# Shaping a nanobody against archease

This site on a Chloroflexota archease is largely loop, with hydrophobic side chains scattered among charges and exposed peptide groups. A binder must cover the greasy parts while compensating the polar groups for the water they lose. All structures and binding effects here are computed, not measured.

Target sequence: MCVPGMKKAFEIIDHTADVGIIAYGADVEELFSNVALALSSLITEPESIEEKLRLGLEVRSKGRDNLLVEWLNELIYLFDVKHILFNRFDINSLTLNRLKADCYGEEFSPLKHKINAGVKAATYHMLKLDRNGNGYRAQVIFDV

Starting nanobody: EVQLVESGGGLVQAGGSLRLSCVASGIGSLSPYMAWYRQPPGNERDWVATIYRRSTKYADSVKGRFTVSRDNAKNTLYLQMNSLEPEDTATYYCWDNQREIWGQGTLVTVSS

Numbering runs sequentially along each chain, without an antibody scheme. Residues belong to the binder unless marked as the target's.

## CDR2 at the helix edge

Q: S55 in CDR2 hydrogen-bonds to target H83 and the backbone of target D80 and V81. Is S55G predicted to mature affinity?

A: Yes, predicted affinity rises greatly, and this candidate becomes the current lead. Glycine makes no lasting contact, but Y52 shifts from target D80 onto target H83 and F108, while K57 leaves that histidine. Removing the side chain may let the loop settle more favourably.

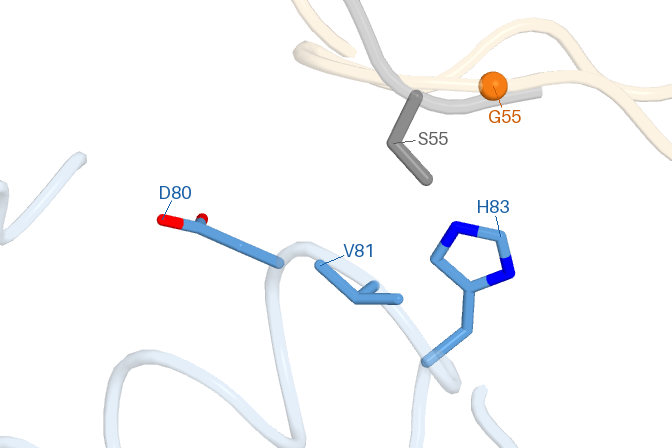
S55G beside target D80, V81 and H83, with the old side chain gray, the new residue orange and the target blue. Dashes in these pictures mark polar contacts in a single prediction; the discussion ignores those that don't recur across predictions.

## CDR3 along the target loop

Q: E100 in CDR3 lies against target K114. Does E100R push predicted affinity up or down?

A: Down, steeply. Arginine keeps that contact and adds a hydrogen bond to the backbone of target L111. Placing a positive charge beside lysine may cost more than the bond repays in this setting.

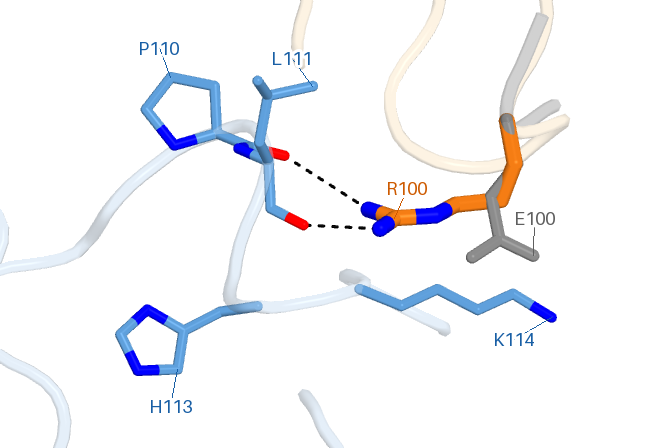
E100R with target P110, L111, H113 and K114.

Q: Q98 in CDR3 rests on target I115 and hydrogen-bonds to its backbone. How does Q98E affect modelled binding?

A: Very unfavourably. Glutamate trades those contacts for a backbone hydrogen bond to target K114. N97 leaves target F108, although R54 gains a salt bridge to target D80. Losing the amide, which can donate hydrogen bonds, is a plausible cause.

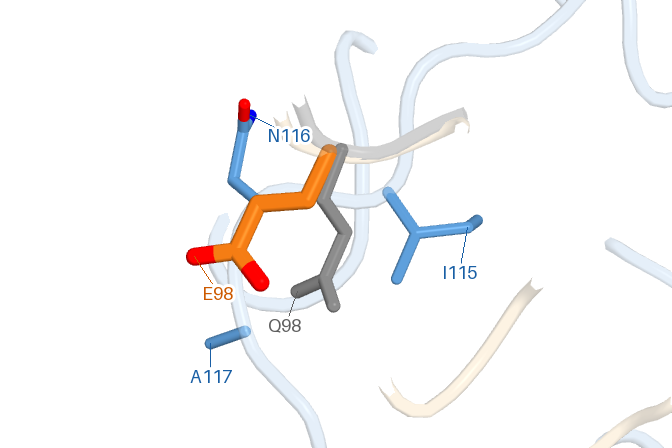
Q98E with target I115, N116 and A117.

Q: Y52 in CDR2 contacts target H83 and F108, and E100 meets target K114. What is the predicted consequence of Y52N+E100W?

A: Greatly reduced binding is predicted, with no reliable placement of the nanobody. Either the lost ring or the added bulk could be responsible.

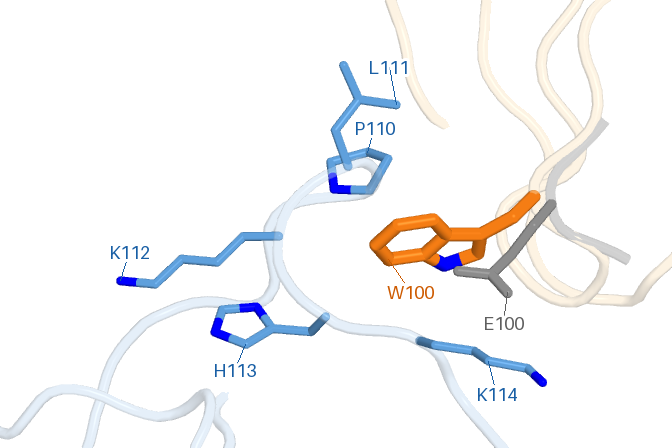
E100W, overlaid on the earlier design's pose, with target P110 through K114.

## CDR1 and the aromatic patch

Q: P32 in CDR1 has no stable target contact. Would P32L count as affinity-maturing in the prediction?

A: Yes, predicted affinity improves, and P32L joins S55G in the current lead. Leucine only grazes target G118, while Q98 gains a backbone hydrogen bond to target K114. Releasing proline's backbone constraint may matter more than the new side chain.

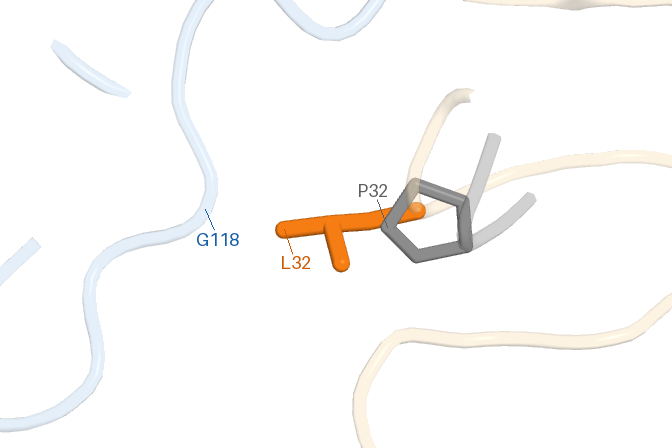
P32L beside target G118.

Q: Y52 sits against target H83 and F108. Which way does Y52F move computed affinity?

A: Neither direction, it seems, so tyrosine stays. Phenylalanine keeps both contacts, and Y33 gains one with target G118. The hydroxyl appears dispensable.

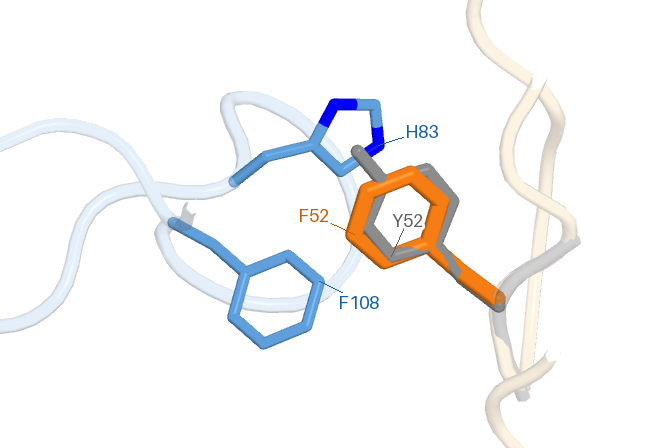
Y52F with target H83 and F108.

Q: N97 in CDR3 touches target F108 and hydrogen-bonds to the backbone of target P110, H113 and I115; Y52 contacts target H83 and F108. How would you characterise Y52T+N97T?

A: Unfavourable: predicted binding suffers severely, and no dependable complex emerges. Threonine probably reproduces neither the ring's packing nor the amide's bonds, but the two effects cannot be separated.

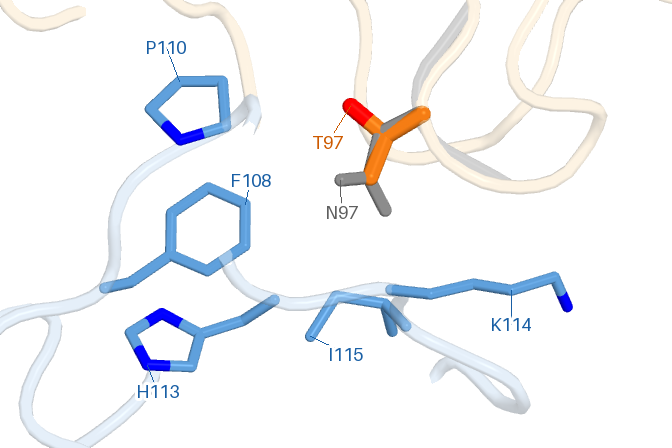
N97T, overlaid on the earlier design's pose, with target F108, P110, H113 and I115.

Q: Y33 in CDR1 nestles against target F79 and I115. What does Y33W mean for binding?

A: Much weaker binding is expected, and the model finds no convincing arrangement. The larger indole may not fit this hydrophobic space.

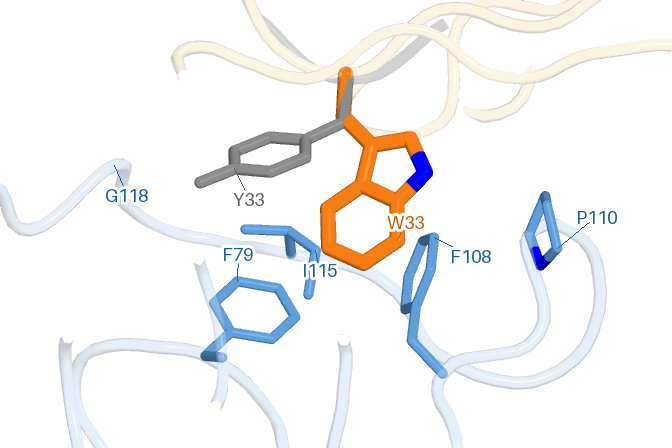
Y33W, overlaid on the earlier design's pose, with target F79, F108 and I115.

## The proline patch and its charged rim

Q: E100 still contacts target K114. With L32 present, is E100R expected to mature affinity?

A: No, it sharply erodes predicted affinity. Arginine stays against the lysine and bonds to the backbone of target P110 and L111, but N97 leaves target F108 and Q98 loses its bond to target K114. Repulsion or a displaced CDR3 may be responsible in this background.

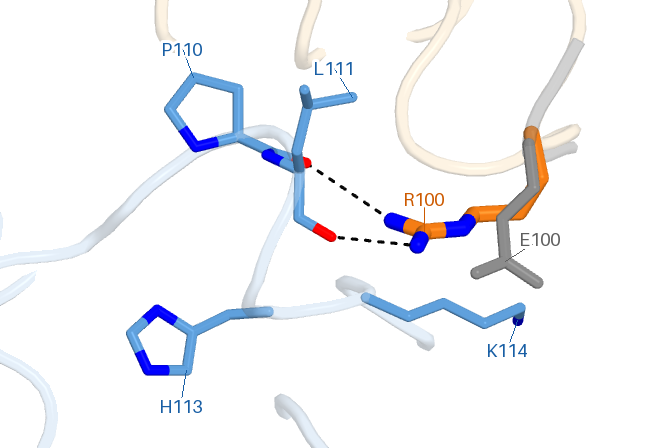
E100R near target P110, L111, H113 and K114.

Q: T50 in CDR2 rests on target P110. Does T50Y send modelled affinity up or down?

A: Far down. Tyrosine reaches both target F108 and P110, and Y52 gains a hydrogen bond to target H83, but N97 loses target F108. The added ring may crowd its neighbours.

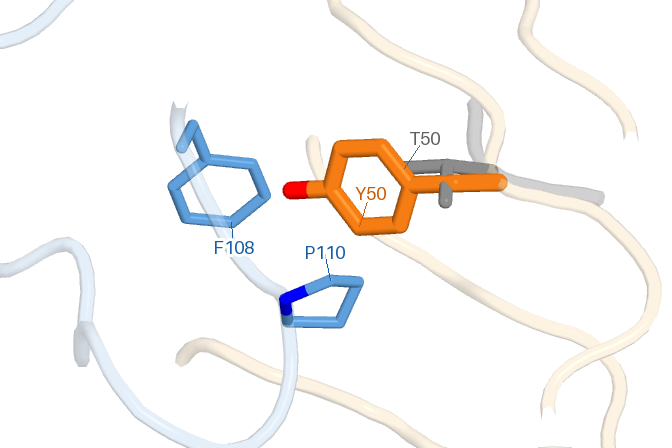
T50Y with target F108 and P110.

Q: R53 in CDR2 forms a salt bridge with target D80 and lies along target G118 and K120. What is the effect of R53K?

A: Neutral: predicted binding is essentially unaltered, and arginine stays. Lysine retains only the salt bridge, suggesting that charge matters more than the extra packing.

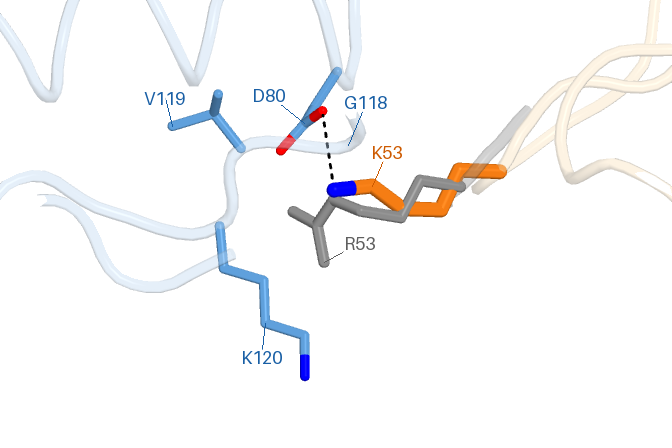
R53K with target D80, G118 and K120.

Q: L32 brushes target G118, while N97 contacts target F108 and bonds to the backbone of target P110, H113 and I115. How would you summarise L32Y+N97L?

A: Greatly reduced binding is predicted, without a trustworthy pose. Leucine's side chain cannot form hydrogen bonds, a likely cost, though the bulkier tyrosine may contribute.

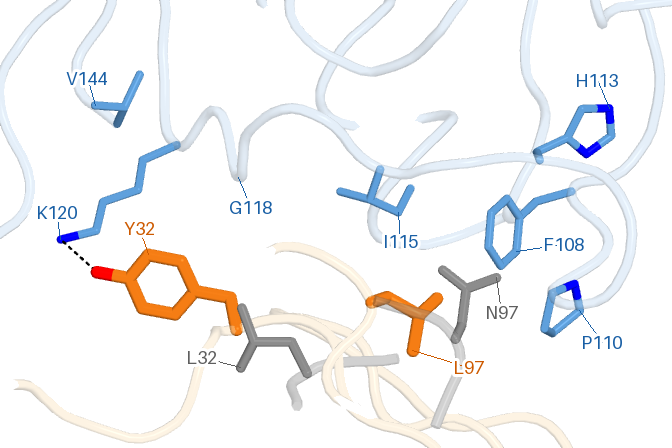
L32Y+N97L with target F108, P110, H113, I115 and G118.

Q: W95 in CDR3 covers target P110 and L111 and hydrogen-bonds to that proline's backbone. Would W95F mature computed affinity?

A: No, computed affinity erodes badly, and the binding geometry becomes uncertain. Phenylalanine is smaller and lacks the indole NH, so aromatic character alone seems insufficient.

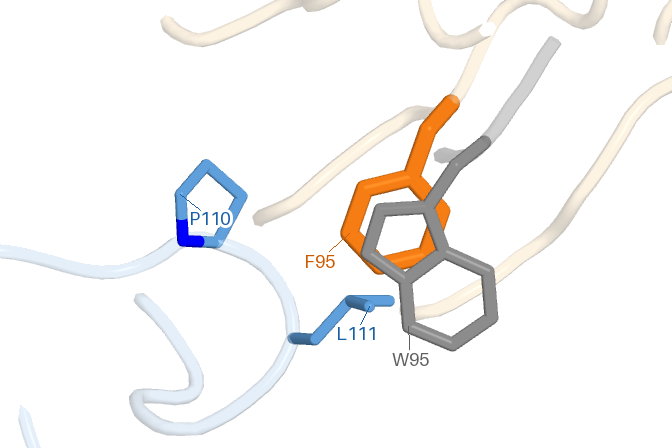
W95F with target P110 and L111.

Q: R53 pairs with target D80 and touches target G118 and K120. Does R53S raise or lower predicted affinity?

A: It lowers it. Serine only skims target D80. Given that lysine is tolerated, the missing salt bridge is the likely reason.

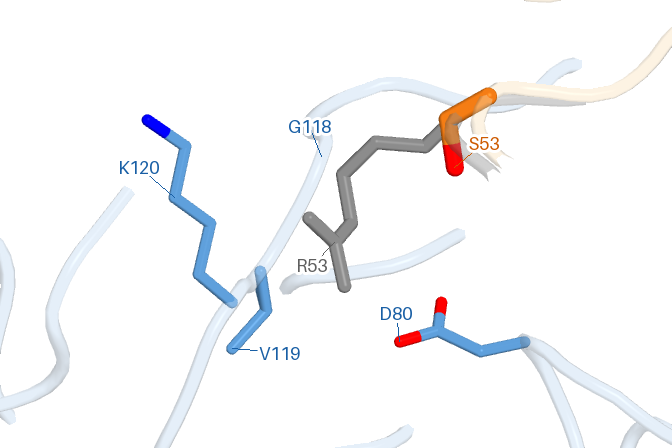
R53S with target D80, G118 and K120.

## Across the loop face

Q: Y33 contacts target F79 and I115, and E100 contacts target K114. How does Y33V+E100R affect binding?

A: Favourably: predicted binding improves, and both substitutions enter the current lead. Valine meets target F108 and I115, while arginine contacts target K114 and bonds to the backbone of target L111. L32 gains target A117, N97 leaves target F108, and Q98 loosens from target K114 and I115.

E100R alone does poorly on the same background, so Y33V makes the difference, perhaps by letting the loops reseat around a smaller side chain. Whether arginine helps or is merely tolerated remains unknown.

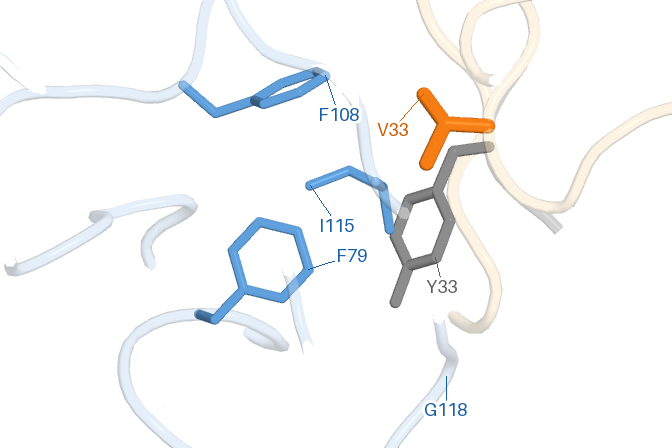
Y33V with target F79, F108, I115 and G118.

Q: Y52 touches target H83 and F108, while W95 covers target P110 and L111 and bonds to the proline's backbone. What is the consequence of Y52H+W95M?

A: Modelled binding falls steeply, with no well-defined complex. Histidine offers a smaller, more polar ring, and methionine lacks the indole's flat face and donor. Either could explain the loss.

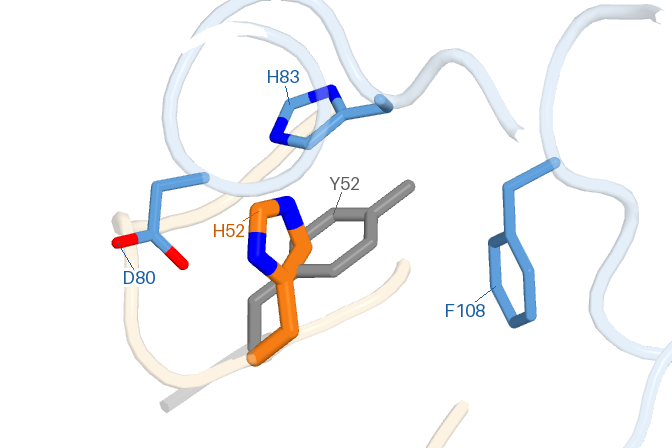
Y52H, overlaid on the earlier design's pose, with target D80, H83 and F108.

Q: Q98 now only brushes target K114, I115 and N116. Is Q98D predicted to mature affinity?

A: No, predicted affinity drops heavily, and the nanobody has no reliable placement. Such light contacts do not explain this, though the similar result with glutamate suggests that negative charge is unwelcome here.

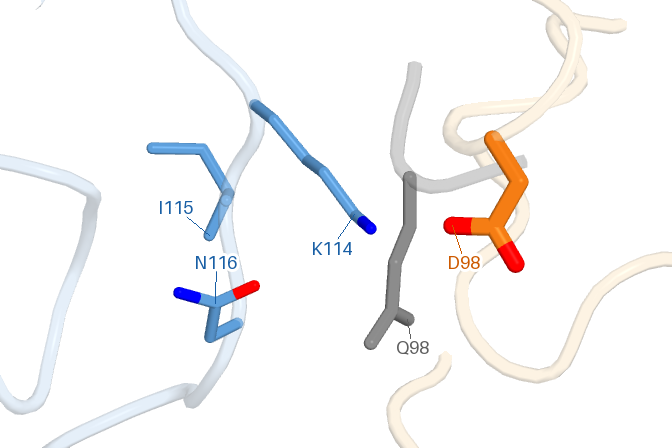
Q98D with target K114, I115 and N116.

## The whole interface

The best design carries P32L+Y33V+S55G+E100R. It is predicted to bind far better than the start, with a confidently modelled interface.

Final sequence: EVQLVESGGGLVQAGGSLRLSCVASGIGSLSLVMAWYRQPPGNERDWVATIYRRGTKYADSVKGRFTVSRDNAKNTLYLQMNSLEPEDTATYYCWDNQRRIWGQGTLVTVSS

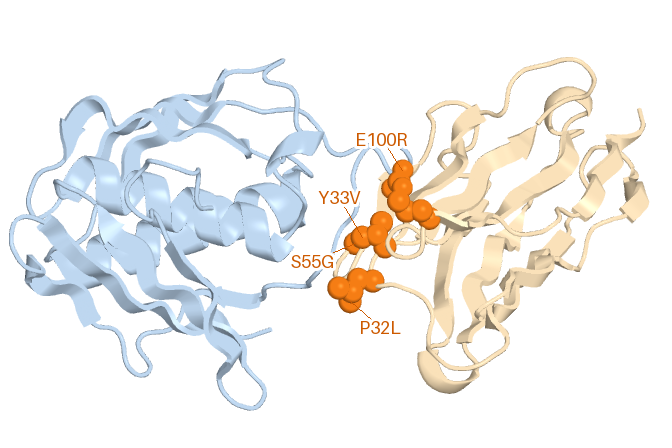
The final complex, with the target pale blue, the binder pale orange and side chains that differ from the start as orange spheres.

The predictions favour a binder that covers target P110 and L111 while hydrogen-bonding to the surrounding backbone. W95 does both, supported by packing from A35, Y37, T50 and W102. The amide of N97 appears important, although it is only ever replaced alongside another residue. In CDR2, they favour tyrosine or phenylalanine at 52 against target H83 and F108, a positive side chain at 53 for target D80, and glycine at 55. In CDR1, they favour leucine at 32 and, at least alongside R100, valine at 33.

They disfavour tryptophan at 33, tyrosine at 50, serine at 53, smaller side chains at 95, acids at 98, and arginine at 100 while Y33 remains. Added contacts alone are a poor guide here, because a substitution's predicted value also depends on how the neighbouring loops respond.